The target is RNA 2',3'-cyclic phosphodiesterase from Actinoplanes, and the binder is a 68-residue miniprotein.

Target sequence: MAVFPPAAAREDLLGRLPAGARFARPSKWHITLAFLGQVEDFRTAEVAEALAAAPRPPAFRLRLAGAGRFGAVIWTGVGGDVQALGELRESVRVALDGAGFTIDTRPFRPHLTVSYRTERGLSAALEGYAGPEWPVTGIALVESLLGNYHTLHEWPLPPGGQ

Starting design: RYRFARRALRRLYRVLRRLERRDPNGRLYRRMRRVIRDARDAFAYAYDYQAAGDFFEEELEEILRAMR

Predicted complex (target, then binder):
């Protein structure tokens, strides 16, 4: 389960990164809400049913900002309506748990991973980064096949107010 | 998740052993050692093990091309 930043946000971040640096492909950049691992095909309907029933907040806005690391993992942070994001993730977690799918029990720390490898200058380039604000209008259930993402299901968030 | 990380690392170590036999002082061997160090660290901390695995598979493919 993930939120994918729009192309404009991805392009802005890409322009921040040093030329020649190695990093994850921008088309795969995402904010993970829940990682399920290998789920048997007949159980994917159970996952989708649980997530369809999960309450979702109205659409809200985020931005990519800042620099962080988890060991070798280099990431940019998330700003904006992080409270709404946290509520969305908790709703997803509870729904999956109720369907028998336990996800990561570490505290939710929203981030977008740029690299899973140590890369000189990458983290420094992200210091002080302040990307454009963008709307979160939905969440996606995605599978990875041979390194390519395939969307299995998408759920819209209710329209957001101002 | 644990099982996925073990499978991915096993593949990386297989290539490392090939590079060691080929030239233990070579640039590719040293590069592969760093890749494995980062992979072990990433799998310890990553929230999306599939994304981490996919990232390192791309790295491995580059090294395999260079071995040609």
């Amino acid at each position: 389960m993930a939120v994918f930043p729009p192309a404009a946000a991805r392009e802005d971040l890409l322009g921040r990164l040093p030329a020649g640096a190695r990093f994850a492909r921008p088309s795969k950049w995402h904010i993970t809400l829940a990682f399920l691992g290998q789920v048997e095909d007949f159980r994917t309907a159970e996952v989708a049913e649980a997530l369809a029933a999960a309450p979702r907040p109205p659409a809200f806005r985020l931005r990519l900002a800042g620099a962080g690391r988890f060991g070798a993992v280099i990431w940019t942070g998330v700003g904006g309506d992080v409270q709404a994001l946290g509520e969305l993730r908790e709703s997803v977690r509870v729904a999956l748990d109720g369907a028998g799918f336990t996800i990561d029990t570490r505290p939710f720390r929203p981030h977008l991973t740029v690299s899973y490898r140590t890369e000189r200058g990458l983290s420094a380039a992200l210091e002080g980064y302040a990307g454009p604000e963008w709307p979160v209008t939905g969440i996606a259930l995605v599978e990875s096949l041979l390194g390519n993402y395939h969307t299995l299901h998408e759920w819209p968030l209710p329209p957001g107010g101002q | 998740r644990y099982r996925f990380a073990r499978r991915a690392l096993r593949r990386l170590y297989r290539v490392l052993r090939r590079l060691e036999r080929r030239d233990p002082n070579g640039r590719l061997y040293r590069r592969m050692r760093r890749v494995i160090r980062d992979a072990r660290d990433a799998f310890a901390y990553a929230y999306d093990y599939q994304a981490a695995g996919d990232f390192f598979e791309e790295e491995l493919e580059e090294i395999l091309r260079a071995m040609r």

Structures and outcomes alike were computed, the outcomes from scores of the modelled interface, and nothing here was measured by experiment.

## Trial 1: F55L + E59D

Following F55L + E59D, the target was predicted to be bound far worse than by the template, which here was the starting design. Both residues sit on the binder's third helix. In the template, F55 lay against F23, A24, S115, Y116 and R117 of the target, while E59 formed salt bridges with the target's R22 and R117. The mutant could not be placed reliably on the target, so its new contacts cannot be read. Leucine is still hydrophobic but has no aromatic ring, and aspartate keeps the charge of glutamate on a shorter side chain. Either change might have been costly, and this double mutant cannot separate them. The template was kept.

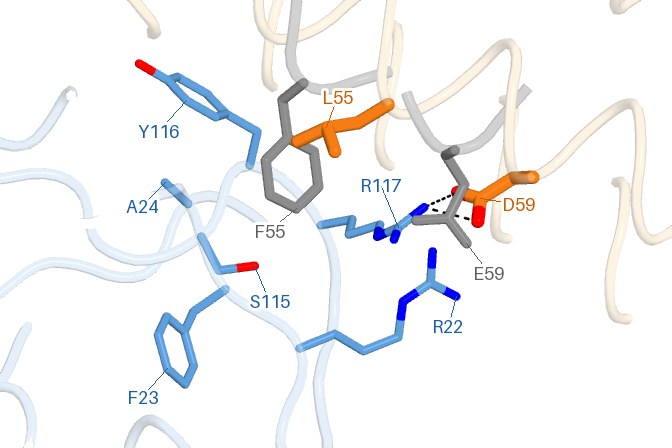
Close-up of F55L + E59D, with the old side chains in gray, the new ones in orange and the target's R22, F23, A24, S115, Y116 and R117 in blue. These views use one predicted model apiece and draw its polar contacts as dashes; the text goes by what most predictions agree on, which may be fewer bonds.

## Trial 2: F55L

With the same template as the baseline, F55L alone was predicted to lower affinity for the target by a large margin. E59 was untouched this time, so the loss of phenylalanine was enough by itself to spoil the prediction. Again the model gave no dependable placement of the mutant. The likely reason is that leucine cannot replace the flat aromatic surface that F55 laid against the target's F23, Y116 and their neighbors. What E59D contributed to the previous mutant remains unknown. The template stayed as it was.

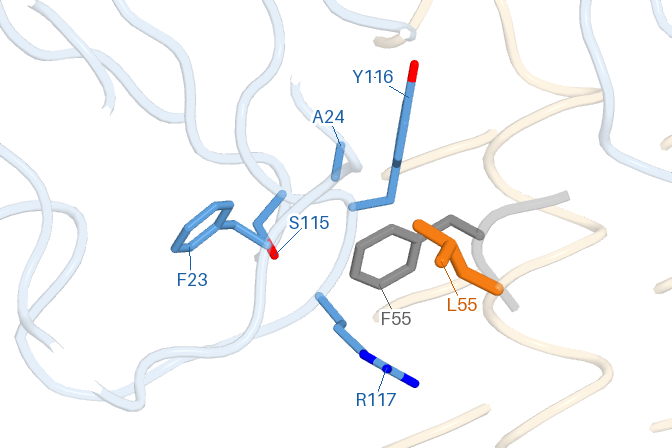
Close-up of F55L, with the target's F23, A24, S115, Y116 and R117.

## Trial 3: A44D

The mutation A44D seemed not to matter for binding, according to the prediction. Residue 44 is on the binder's second helix, at the fringe of the interface. An acid near the target's R106 might look attractive on paper, since the charges are opposite, but neither A44 nor D44 came more than marginally close to that arginine. The inference is that a charge placed this far out finds no real partner. The template was not changed.

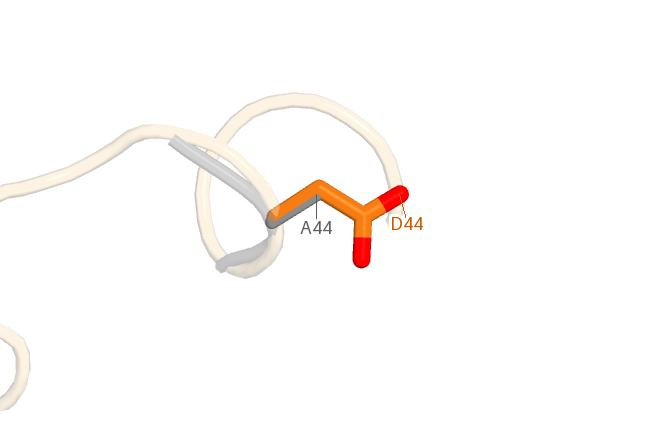
Close-up of A44D, where no target residue is close enough to be drawn.

## Trial 4: Y45K

Following Y45K, the target was predicted to be bound better than by the template. Y45, near the end of the second helix, had rested on the target's F70 and G71, and its backbone hydrogen-bonded to R106. K45 kept the contact with F70 and the backbone hydrogen bond but gave up G71. Elsewhere, the binder's F55 gained a contact with the target's R22, and its Q50 lost one with S144. These small exchanges do not clearly explain the gain. They do show that the tyrosine ring was not essential here. Y45K was carried forward into the template.

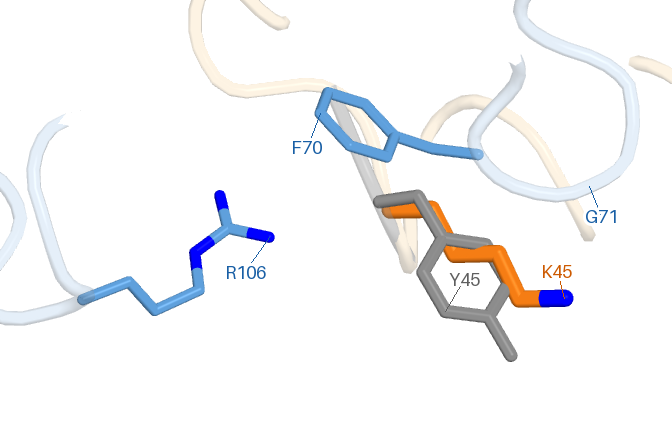
Close-up of Y45K, with the target's F70, G71 and R106.

## Trial 5: D41A

Against the updated template, D41A was predicted to lower affinity for the target. The side chain of D41, on the second helix, had hydrogen-bonded to the backbone of the target's A72 and packed against that residue. A41 made only a glancing contact there. The binder's D38 also lost its packing on A72, while R31 and R34 moved away from the target's R117, whose positive charge matches their own, and Q50 regained S144. The simplest inference is that alanine, with no polar group on its side chain, could not replace the lost hydrogen bond. The template kept D41.

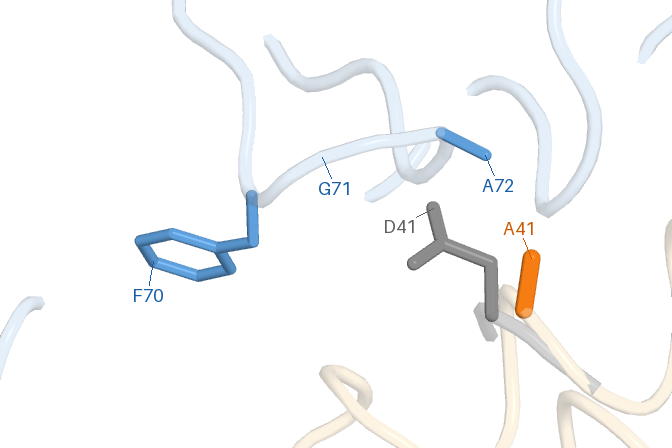
Close-up of D41A, with the target's F70, G71 and A72.

## Trial 6: D38E

The mutation D38E was predicted to hurt binding. D38, also on the second helix, was among the busiest residues of the binder: it packed on the target's A72, R117 and T118, formed a salt bridge with R117, and hydrogen-bonded to both the side chain and the backbone of T118. E38 kept the salt bridge and the side-chain hydrogen bond, but lost the bond to the T118 backbone and the packing on A72. Both residues are acids, so charge was not the difference. The longer glutamate side chain probably suits this spot less well. The mutation was not kept.

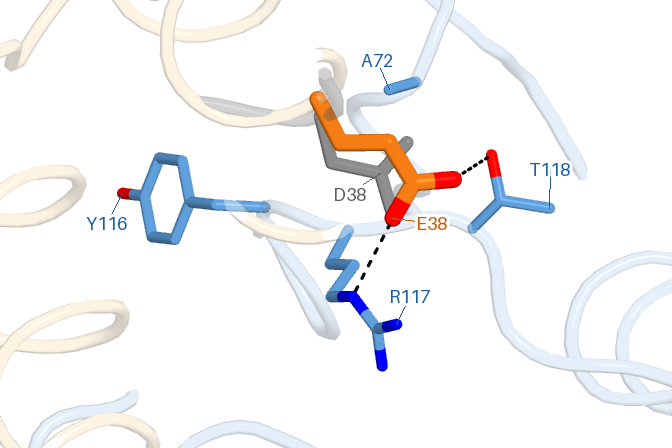
Close-up of D38E, with the target's A72, Y116, R117 and T118.

## Trial 7: R34H + Y49P

Following R34H + Y49P, the target was predicted to be bound better than by the template. R34, on the second helix, had placed its positive charge near that of the target's R117; H34 hardly reached it. At the start of the third helix, P49 still packed on the target's F35, as Y49 had. Around them, the binder's Y2 and F4 gained contacts with F35, while D48 lost its packing there, F55 lost R22, and D38 lost its salt bridge with R117. Easing the repulsion between like charges may have helped, but the two mutations came together and their shares are unknown. Both entered the template.

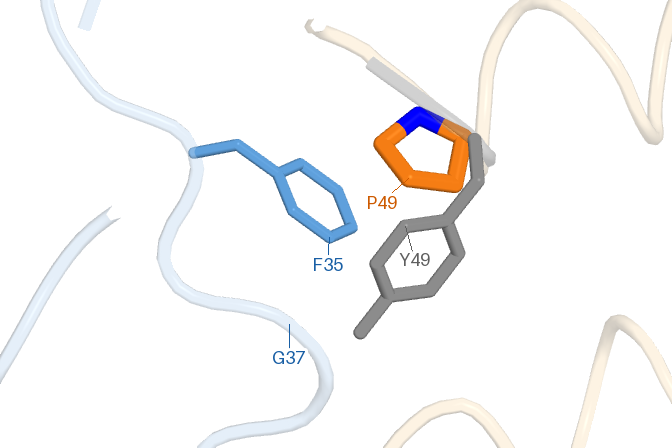
Close-up of Y49P, with the target's F35 and G37.

## Trial 8: D48S + E58D

With the new template as the baseline, D48S + E58D was predicted to lower affinity for the target drastically. D48, in the loop before the third helix, had hydrogen-bonded to the target's H30, and E58, on that helix, had formed a salt bridge with R25. The model no longer settled on a reliable placement, so the fate of these contacts is unknown. Serine removes a negative charge, while aspartate keeps one on a shorter side chain. Either mutation, or the pair, could be responsible. The template was retained.

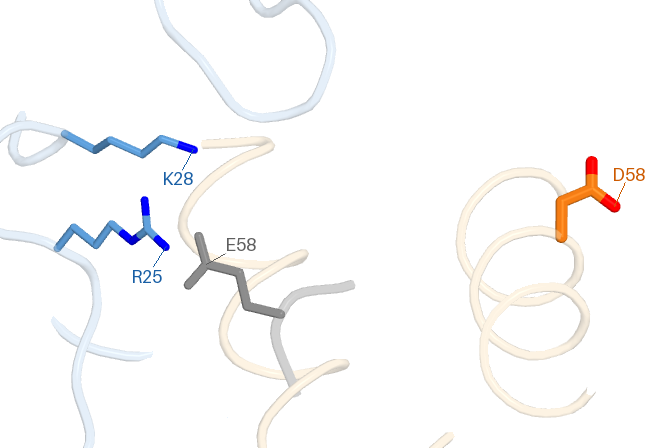
Close-up of E58D, with the mutant laid onto the earlier design's pose beside the target's R25 and K28.

## Trial 9: Y2S

The mutation Y2S was predicted to hurt binding badly. Y2 lies in the loop at the binder's N-terminus, where its ring packed on the target's F35. The mutant had no trustworthy placement. Serine is small and polar, so it probably could not replace the aromatic surface facing F35. The template kept its tyrosine.

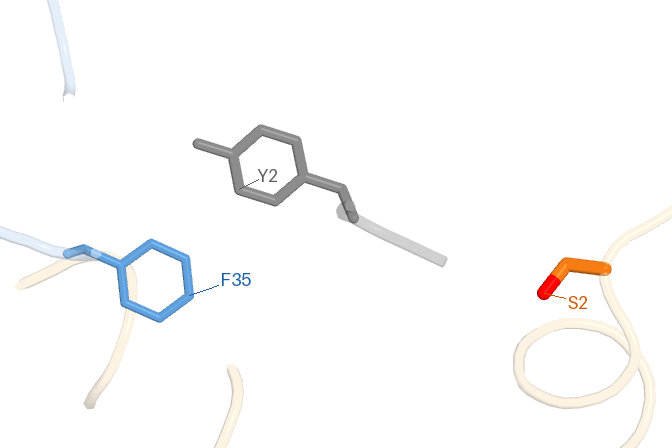
Close-up of Y2S, with the mutant laid onto the earlier design's pose beside the target's F35.

## Trial 10: E58K

Following E58K, the target was predicted to be bound worse than by the template. This mutation reversed the charge at position 58. The salt bridge between E58 and the target's R25 vanished, and K58 held no lasting contact with the target. The binder's Y2 and F4 also lost their packing on F35, although D38 regained its salt bridge with R117. The probable cause is that lysine and arginine, both positively charged, repel one another. E58 stayed in the template.

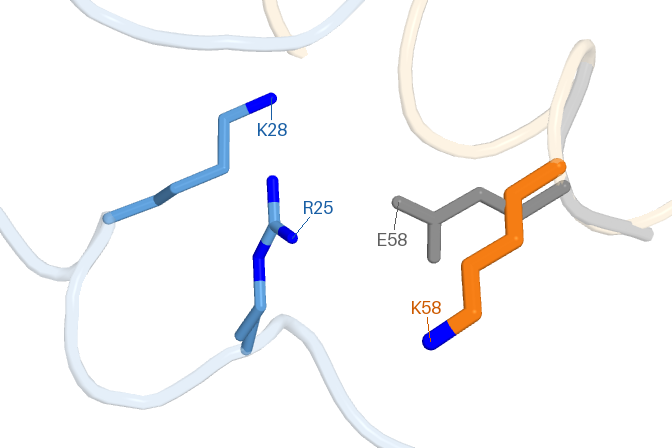
Close-up of E58K, with the target's R25 and K28.

## Trial 11: A42S

With the same template as the baseline, A42S was predicted to raise affinity for the target by a large margin. A42, on the second helix, had packed on the target's Y116. S42 kept that packing, and its side chain added a hydrogen bond to the backbone of Y116. Elsewhere, Y2 gained a contact with G37, and D38 regained its salt bridge with R117. A plausible reading is that the small hydroxyl group found a polar partner without crowding the tyrosine. A42S was carried forward.

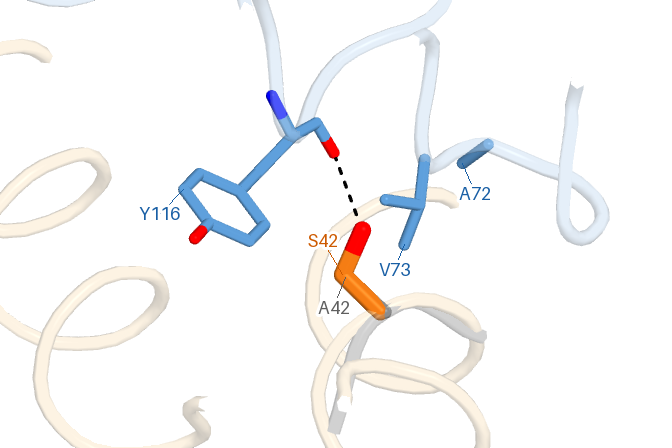
Close-up of A42S, with the target's A72, V73 and Y116.

## Trial 12: K45Q

The mutation K45Q seemed not to matter for binding in the prediction. Q45 kept what K45 had: packing on the target's F70 and a backbone hydrogen bond to R106. The binder's D41 added a contact with G71. Glutamine is uncharged, so the positive charge of lysine was probably not important here. The template kept K45.

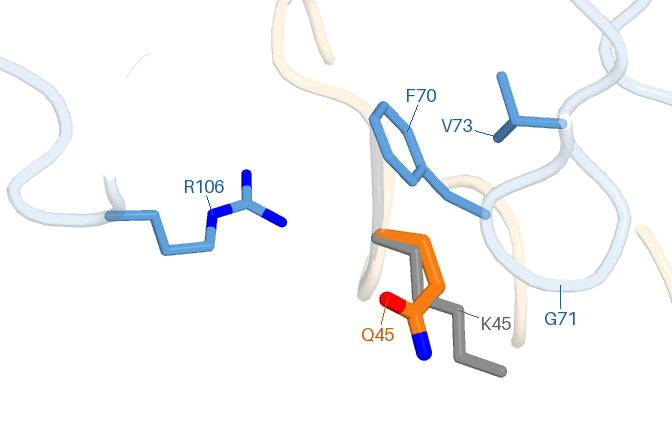
Close-up of K45Q, with the target's F70, G71, V73 and R106.

## Trial 13: D38E

Following D38E, now tried in the improved template, the target was predicted to be bound far worse than by that template. This time E38 kept every contact of D38: the packing on the target's A72, R117 and T118, the salt bridge with R117, and both hydrogen bonds to T118. The contacts therefore do not explain the loss. Still, glutamate had now fared worse than aspartate in two different templates. D38 remained.

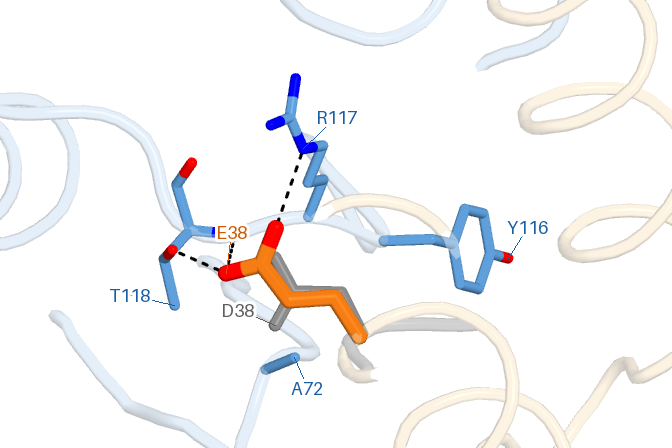
Close-up of D38E in the later template, with the target's A72, Y116, R117 and T118.

## Trial 14: G26S + V35L

With the template as the baseline, G26S + V35L was predicted to lower affinity for the target. G26 sits in a loop and had no steady contact with the target, before or after mutation. V35, on the second helix, had packed on the target's R117, which L35 scarcely met. The binder also lost the contact of Y2 with G37, the salt bridge of D38 with R117 and the packing of E59 on R22. Leucine's different shape may have suited R117 less well, but an effect of G26S cannot be excluded. Neither mutation was kept.

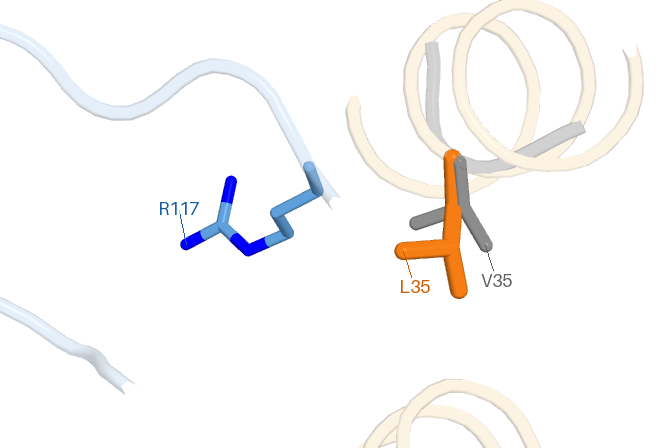
Close-up of V35L, with the target's R117.

## Trial 15: F4L + A51S

The double mutation F4L + A51S was predicted to hurt binding severely. F4, on the first helix, had packed on the target's F35; L4 made only slight contact with F35 and Q38, and Y2 lost both F35 and G37. On the third helix, S51 kept the packing of A51 on Y116 and even gained a hydrogen bond to Y149. The loss of an aromatic ring beside F35 is the likelier cause, though the mutations were not tested apart. The template was unchanged.

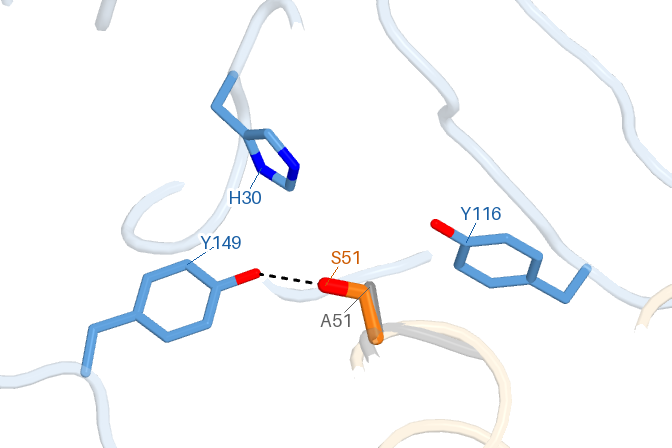
Close-up of A51S, with the target's H30, Y116 and Y149.

## Trial 16: E62D

Following E62D, the target was predicted to be bound about as well as by the template. E62, on the third helix, had formed a salt bridge with the target's R22, which the shorter D62 barely approached. That bridge probably contributed little, perhaps because the binder's E59 also pairs with R22. The template kept E62.

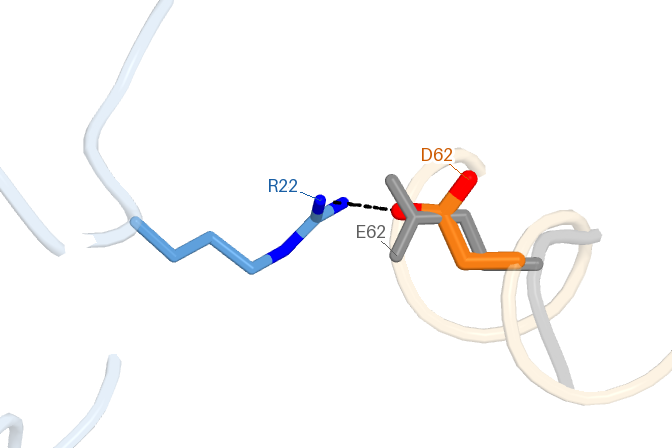
Close-up of E62D, with the target's R22.

The best design overall was therefore the template that emerged from A42S. It carries R34H + A42S + Y45K + Y49P and was predicted to bind far better than the starting design.

Final design: RYRFARRALRRLYRVLRRLERRDPNGRLYRRMRHVIRDARDSFAKAYDPQAAGDFFEEELEEILRAMR

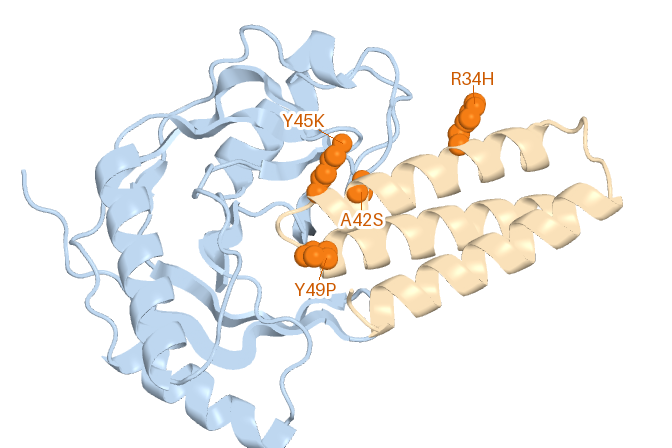
The whole final complex, with the target in pale blue, the binder in pale orange and the side chains that differ from the start as orange spheres.

## What this target wants from a binder

The predictions favor aromatic side chains at two sites. F55 covers the target's F23, Y116 and R117 region, where leucine failed, and Y2 packs on F35, where serine failed. F4 probably belongs with them, although F4L was tested only alongside A51S.

On the second helix, they favor short polar side chains. Position 38 calls for aspartate rather than glutamate, position 41 for an aspartate that can bond to the backbone of A72, and position 42 for a serine that can do the same at Y116.

The target's R22, R25 and R117 make this a positively charged surface, so acids suit it and added positive charge is best avoided. E58K supports this directly; R34H agrees, but came with Y49P. Not every acid matters equally, since E62 could be shortened at no predicted cost. The separate effects of changing D48, E59 and V35 remain open.

Position 45 is forgiving: lysine was predicted to do better than tyrosine, and glutamine about as well as lysine. Position 44 lies too far out for a new charge to help.